# Reshaping a nanobody against a Gordonia TetR family regulator

We start with a nanobody resting against the helical surface of its target, a putative TetR family transcriptional regulator from Gordonia. Structures and binding effects here are all computed estimates, untested by experiment.

Target sequence: MSAPTSDRPTYAAASKLLLRTSLLDGLRELMTIKDWSQVTMSDVAKHAGVSRQTVYNEFSSRNGLAQAYALRLVEEFTSEIGAAVEAMPNDVEGALAAGFAGFFASASQDPMIQSLLSGEAKPDLLKLITTDSAPLIESASRRLDTTLRESWIALPEHMSGPIARMITRLAISYVAMPPEADFDVAGDLSAVMSPAIVAARGGS

Starting nanobody: QVQLVESGGGLVQAGGSLRLSCAASGFTVSEFVMYWYRQAPGKEREWVAAIIGISGRTEYADSVKGRFTISRDNAKNTVYLQMNSLKPEDTAVYYCYVHIFGSYWGQGTQVTVSA

Computed backbone of the complex, before any changes:
């Protein structure tokens, strides 16, 4: 595929998005076979049927590729939480319980998160969700803030931001150390947060 | 690949009972949030019940509380909706639903409640 020219920025943006999506899908597939520590930029290129230079142009490095994958996970997790909220209108506690439970279930199935927890790739991936986590935190907080304000929950802006940031930090903690099977963590988080959300819906 | 197949719909008189089944494949029902929705003719699809994750916590729409019970059999990877004290307004196509990085619906099963 020839490189797009600059005379159609909309075409270039659409082509770039399609290419990035394809490469990140390929990465996810590869990680079902082998740990992140063993995945190379060349592996992703071969899997997607593009040159190694193409992958490098898109992501710059293995760390850039991992960051892009993690940012897409943020989009996917916050979309799932939004779906849980919309699924259960007028039931704050149920919607939160469903949102957290869905997040935990989806996170446990993700192969990059499994690589984080397996130990071999842990130092690199742990850095991504701790010292290098600012882009992930910003994206997740912004998306959850939007969900809290624009859904039937309809939180006022001065409360939706702090609550979104709190949820984001808790969610990242549970990526690094999943909830114990003995506890209904989704239910516990919902029970703790629901009174605050209900009160915030009523106030200004 | 995620698949959901509903069964157990039919015609029943008001006050009667019916049990719907949703056989799932491609994922483990006990790990995810499983939902029942329904859609009456000319109306938007509406949520009915949910059974949530490992805990098995259940939630219900106000219109069905006390009459409907969602449950599951994890060994059969199947979710159920027990519908008691049925009313004509419960007439709808009932759908099983799960969200796993995308929306997945069953084909639906028709429930018709006659006066």
């Amino acid at each position: 595929m020839s490189a797009p020219t600059s005379d159609r920025p909309t075409y270039a943006a659409a082509s770039k998005l399609l290419l990035r999506t394809s490469l990140l899908d390929g990465l996810r597939e590869l990680m079902t076979i082998k740990d992140w520590s063993q995945v190379t930029m060349s592996d992703v290129a071969k899997h997607a049927g593009v040159s190694r230079q193409t992958v490098y142009n898109e992501f710059s490095s293995r760390n850039g590729l991992a960051q892009a994958y993690a940012l897409r996970l943020v989009e996917e997790f916050t979309s799932e939480i939004g779906a849980a909220v919309e699924a259960m209108p007028n039931d704050v506690e149920g919607a939160l319980a469903a949102g957290f439970a869905g997040f935990f279930a989806s996170a446990s199935q993700d192969p990059m998160i499994q690589s984080l927890l397996s130990g071999e790739a842990k130092p690199d991936l742990l850095k991504l969700i701790t010292t290098d986590s600012a882009p992930l935190i910003e994206s997740a907080s912004r998306r959850l803030d939007t969900t809290l304000r624009e859904s039937w929950i309809a939180l006022p802006e001065h409360m939706s931001g702090p609550i979104a940031r709190m949820i984001t930090r808790l969610a990242i903690s549970y990526v690094a150390m999943p909830p114990e099977a003995d506890f209904d963590v989704a239910g516990d988080l919902s029970a703790v947060m629901s009174p605050a959300i209900v009160a915030a819906r009523g106030g200004s | 690949q995620v698949q959901l197949v509903e069964s157990g719909g039919g015609l029943v008189q008001a006050g009667g009972s019916l049990r719907l089944s949703c056989a799932a494949s491609g994922f483990t029902v006990s790990e995810f949030v499983m939902y029942w929705y329904r859609q009456a003719p000319g109306k938007e699809r509406e949520w009915v019940a949910a059974i949530i994750g490992i805990s098995g916590r259940t939630e219900y729409a106000d219109s069905v509380k006390g009459r409907f019970t969602i449950s599951r059999d994890n060994a059969k990877n199947t979710v159920y909706l027990q519908m008691n004290s049925l009313k004509p307004e419960d007439t709808a196509v009932y759908y099983c639903y799960v969200h796993i990085f995308g929306s997945y619906w069953g084909q639906g099963t028709q429930v018709t409640v006659s006066a």

Numbering runs sequentially along each chain, without an antibody scheme. The nanobody's CDR1 and nearby framework cover the target's A87, M88, A98, A105 and Q109. CDR2 reaches from M88 past E93 and A97 to D184, while CDR3 lies against E76, F77, E80, A83 and S106. Every swap is in the nanobody, and each step is made on, and compared with, the best design so far.

## 1. Y35W

Our first swap, Y35W in CDR1, is predicted to impair binding. Tyrosine lies against the target's A87 and M88, and tryptophan adds A84 and A98. But the binder's Y37 loses A87 and its H99 loses A83, suggesting that the larger ring gains ground at its neighbors' expense. We keep tyrosine.

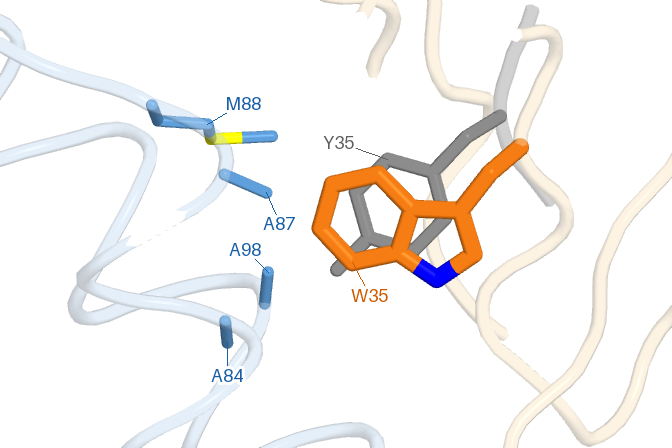
Y35W beside A84, A87, M88 and A98, with the old side chain gray, the new one orange and target residues blue. In every panel, a dashed line is a polar contact in that particular model; the discussion ignores those that don't recur across predictions.

## 2. I52S, R57M, F101K

Together, I52S, R57M and F101K are expected to reduce affinity sharply, and no reliable pose emerges. They remove isoleucine's cover over the target's A97 and A98, arginine's salt bridge to E93, and the aromatic ring against E76, F77 and S106. Any of these losses could matter.

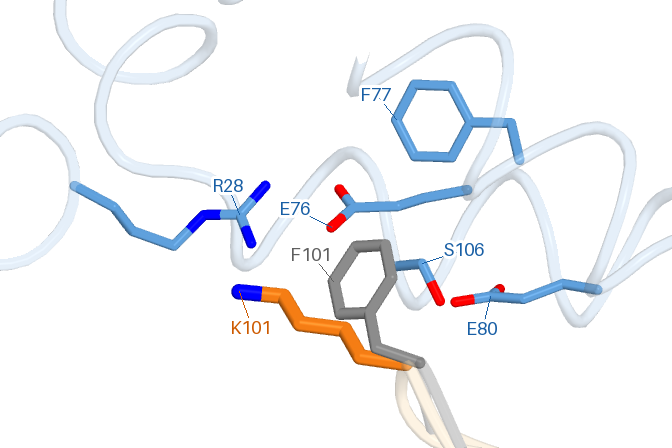
F101K overlaid on the earlier pose, near the target's E76, F77, E80 and S106.

## 3. E31S, S55Y, E59L

The combination E31S, S55Y and E59L is predicted to diminish binding. Serine gives up the hydrogen bond to the target's Q109 and only grazes A105. Yet Y55 adds a hydrogen bond to the F183 backbone, and L59 keeps touching M88 and G94 while removing a negative charge near D91. Those apparent gains fall short, and we cannot single out a cause.

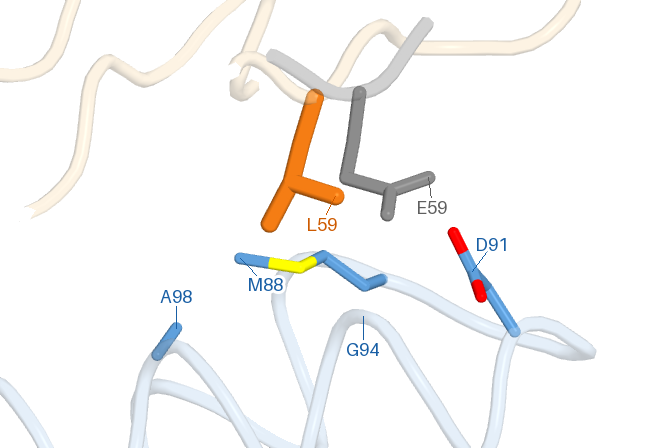
E59L among the target's M88, D91, G94 and A98.

## 4. F32W, I100N

Pairing F32W with I100N is predicted to boost binding. In CDR1, phenylalanine touches only the target's A105, whereas tryptophan spreads across S106 and Q109 too. Position 100 merely brushes E80 either way. The broader ring is the likelier contributor, though it is not tested alone. Both swaps carry forward.

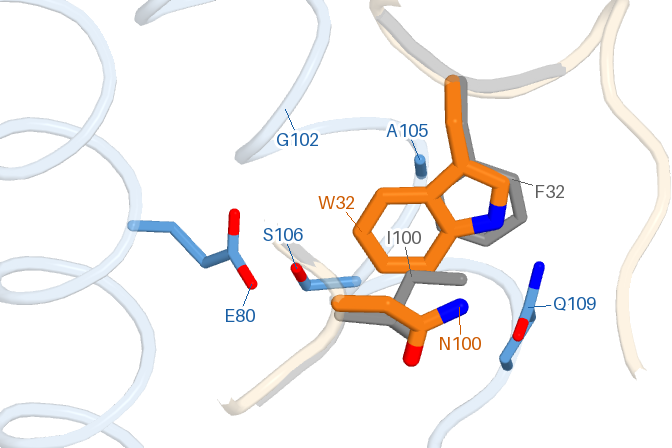
F32W and I100N with the target's E80, A105, S106 and Q109.

## 5. Y35L, A50V, S55Y

With Y35L, A50V and S55Y, the design is predicted to bind far more weakly, and its placement becomes uncertain. The binder's Y35 and A50 both met the target's M88, so swapping a flat ring and a methyl group for branched chains may spoil that fit. The serine that by now hydrogen-bonds to D184 is also gone.

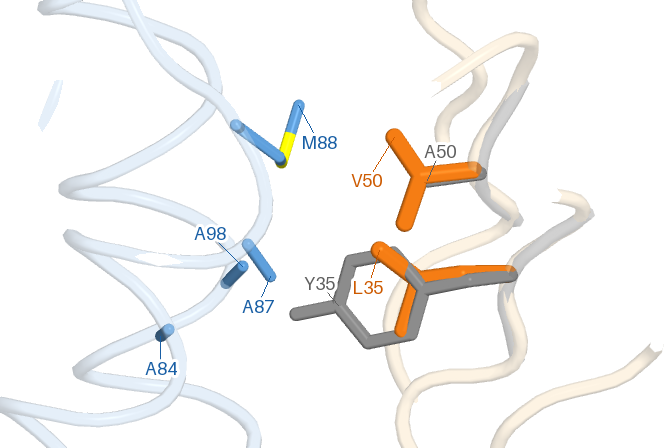
Y35L and A50V overlaid on the earlier pose, beside the target's A87, M88 and A98.

## 6. S55A

S55A, alone in CDR2, is expected to enhance affinity. Alanine stays against the target's D184 but cannot form serine's hydrogen bond, while the binder's R57 gains close contact with E93. Perhaps that bond barely repaid the cost of taking a hydroxyl out of water. This becomes the best design so far.

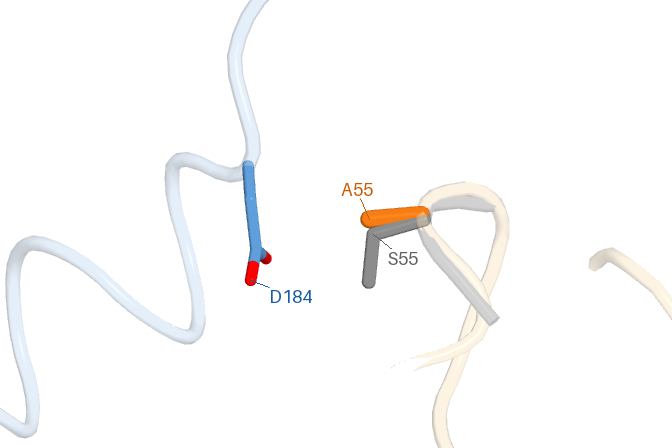
S55A next to the target's D184.

## 7. H99F

H99F in CDR3 is predicted to impair binding severely. Both rings rest on the target's E80 and A83, but only histidine hydrogen-bonds to E80. One reading is that this acidic spot suits a ring with a polar group better than a pure hydrocarbon. Histidine stays.

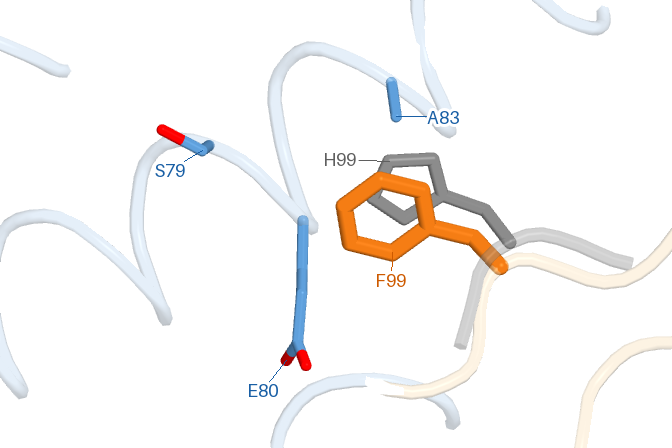
H99F beside the target's S79, E80 and A83.

## 8. E31I, H99F, F101K

Next come E31I, H99F and F101K, which are expected to reduce affinity greatly and yield no dependable pose. The side chains that hydrogen-bond to the target's Q109 and E80 go, as does the ring on S106. Since H99F is costly alone, we learn little about its companions.

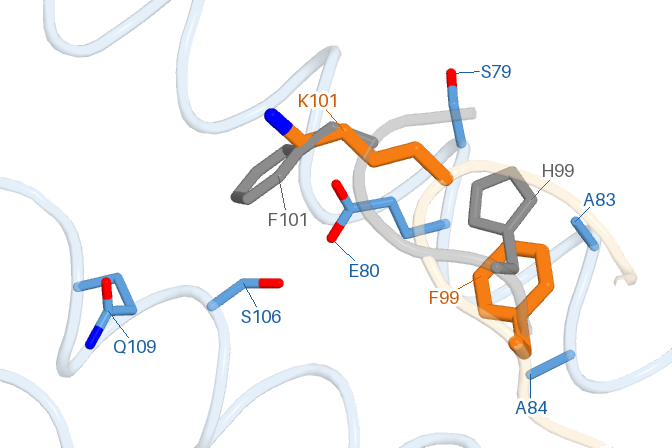
H99F and F101K near the target's E80, A83, S106 and Q109.

## 9. E31I, H99F

Just E31I and H99F, with F101 left intact, are also predicted to diminish binding sharply. Again the pose is unresolved, so keeping the ring at 101 is no rescue. The nonpolar ring at 99, facing the target's E80, could account for the drop without any help from E31I.

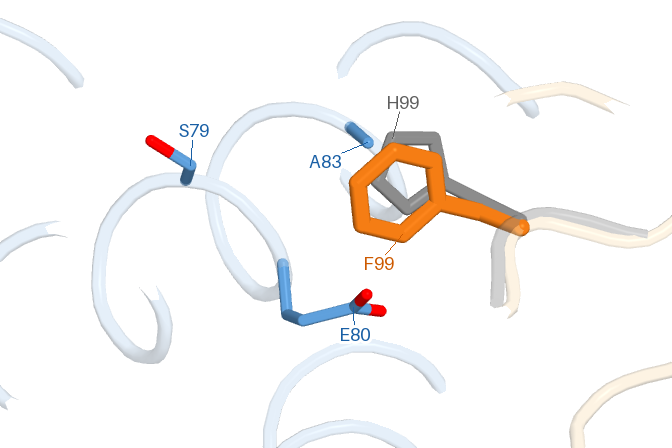
H99F overlaid on the earlier pose, with the target's S79, E80 and A83.

## 10. H99K, F101Q

The CDR3 pair H99K and F101Q is predicted to impair binding heavily. Lysine might seem a natural partner for the target's E80, but it touches only A83. Glutamine loses both phenylalanine's contact with S106 and the backbone hydrogen bond to E80. Two flexible chains may hold this loop less well than two rings.

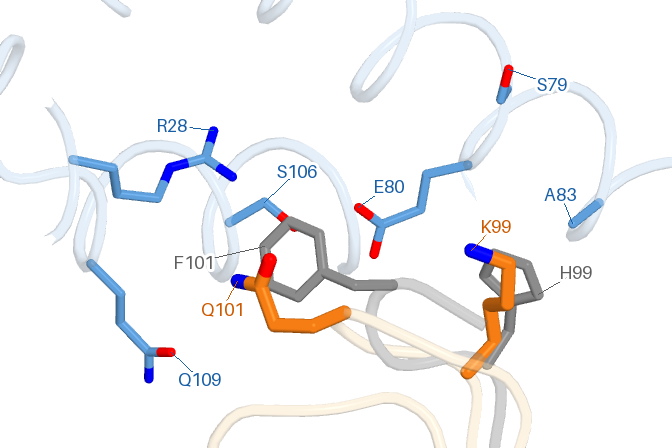
H99K and F101Q around the target's E80, A83 and S106.

## 11. G53T, A55M, F101H

Combining G53T, A55M and F101H is expected to reduce affinity substantially. T53 only skims the target's A101, D184 and A186, and M55 reaches nothing beyond D184. The binder's H101 keeps the backbone bond to E80 but leaves S106. That lost contact may matter, as may replacing a flexible glycine in CDR2.

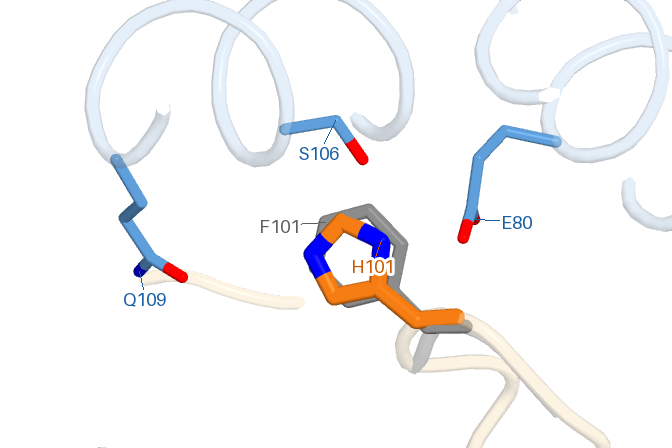
F101H with the target's E80, S106 and Q109.

## 12. W32F, Y97D, F101L

A steep fall in binding is predicted for W32F, Y97D and F101L, with no trustworthy pose. Both aromatic side chains on the target's S106 shrink at once. Meanwhile the binder's Y97, which scarcely reaches A87, becomes an acid facing an already acidic surface. Each is a plausible cost.

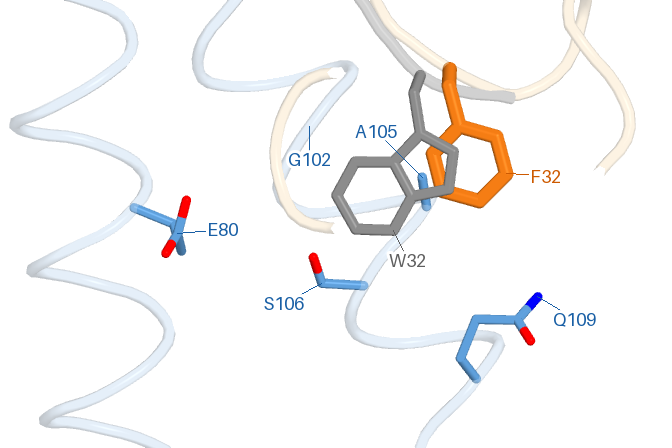
W32F near the target's A105, S106 and Q109.

## 13. R57K, F101L

R57K with F101L is predicted to diminish binding. Lysine preserves the salt bridge to the target's E93 and also touches A97. Leucine keeps the backbone bond to E80 and leans on that residue, but loses S106, and the binder's E31 lets go of Q109. The contacts point more toward the missing ring, though the swaps are not separated.

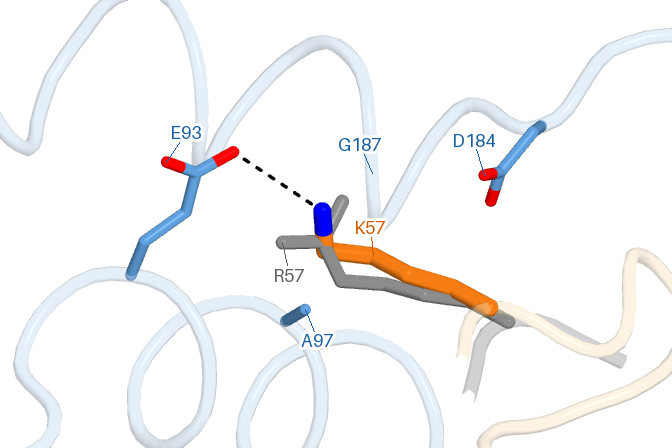
R57K among the target's E93, A97, D184 and G187.

## 14. E59D, Y97R

E59D and Y97R are expected to reduce affinity drastically, leaving the pose in doubt. Aspartate retains the negative charge near the target's D91, with less chain to lay over M88 and G94. The binder's Y97 has little direct contact to lose, but it may support the nanobody's own structure in a way arginine cannot.

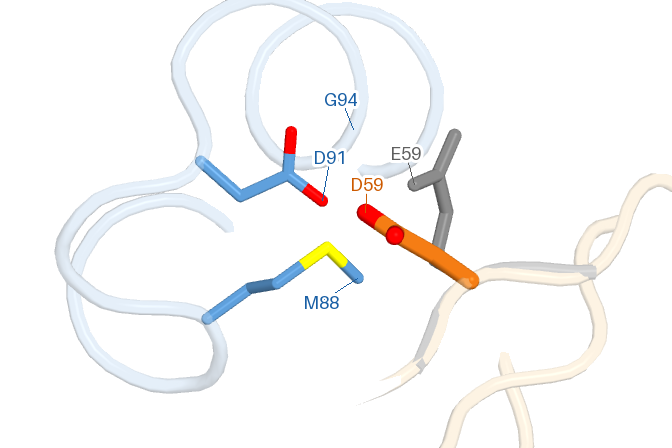
E59D overlaid on the earlier pose, beside the target's M88, D91 and G94.

## 15. T28D, E31I, N100I

The trio T28D, E31I and N100I is predicted to improve binding. I31 trades the hydrogen bond to the target's Q109 for nonpolar contact with A105 and Q109. Position 28 stays clear of the target, and the restored I100 only brushes E80. The binder's F101 gains contact with E76 and E80, while W32, R57 and H99 each shed some. A better fit at 31 is plausible, but credit is shared, and all three swaps carry forward.

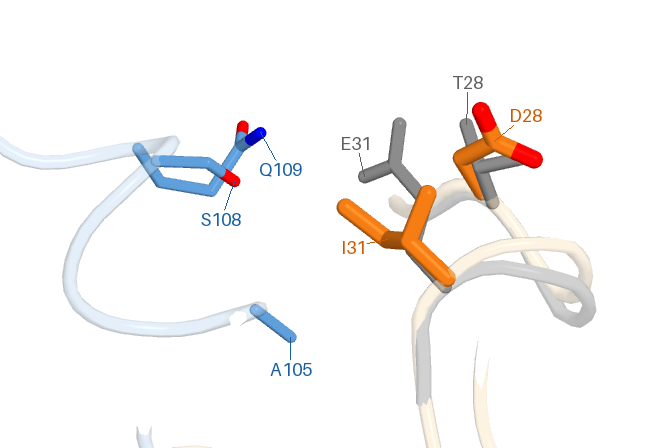
E31I and T28D with the target's A105, S108 and Q109.

## 16. I100V

I100V is predicted to leave binding essentially unchanged. Isoleucine and valine both sit at the fringe of the target's E80, so losing one carbon probably matters little. We keep isoleucine.

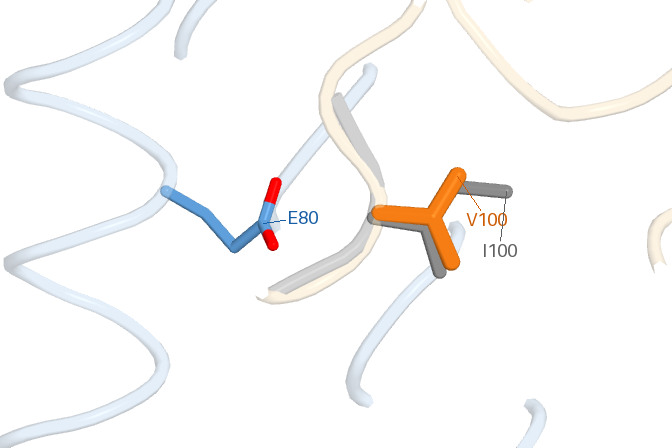
I100V near the target's E80.

## 17. I31V, H99Y

With I31V and H99Y, expected affinity stays about level. Valine withdraws from the target's Q109 and only grazes A101 and A105. Tyrosine lacks histidine's hydrogen bond but lies across S79, E80 and A83. That bond therefore seems dispensable here, and tyrosine's hydroxyl may suit the site better than bare phenylalanine, although the two swaps could offset each other. Neither is kept.

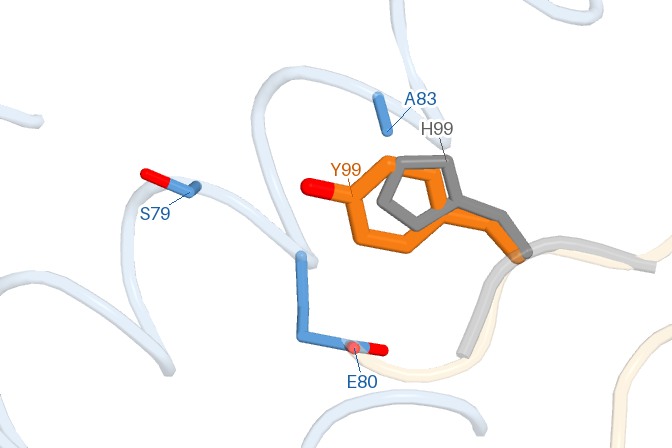
H99Y against the target's S79, E80 and A83.

## What this target wants

The best design overall comes from step 15 and differs from the start by T28D, E31I, F32W and S55A. It is predicted to bind far better than the starting nanobody, with a confidently modeled interface.

Final nanobody: QVQLVESGGGLVQAGGSLRLSCAASGFDVSIWVMYWYRQAPGKEREWVAAIIGIAGRTEYADSVKGRFTISRDNAKNTVYLQMNSLKPEDTAVYYCYVHIFGSYWGQGTQVTVSA

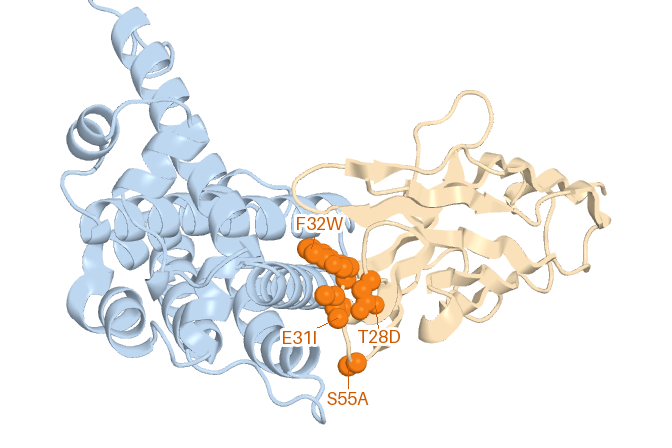
The final complex, with the target pale blue, the binder pale orange and side chains that differ from the start as orange spheres.

The predictions favor nonpolar cover for this alanine-rich surface: the binder's I31 and W32 over the target's A105, V33 and I52 over A98, and Y35 and W47 at A87 and M88, with Y37 bonding to the A87 backbone. They favor small alanine at 55, beside D184, and the best design keeps a positive charge at 57 for E93.

In CDR3, they favor a ring with a polar group at 99, facing the target's E80, and phenylalanine at 101, reaching S106. Every design replacing F101 fares worse, though always with other swaps present. Position 100 appears more forgiving.

The clearest things to avoid are phenylalanine at 99 and tryptophan at 35. Evidence against bulk at 55 or charge at 97 comes only from combined swaps. In these models, an extra contact or hydrogen bond is no guarantee of a better fit.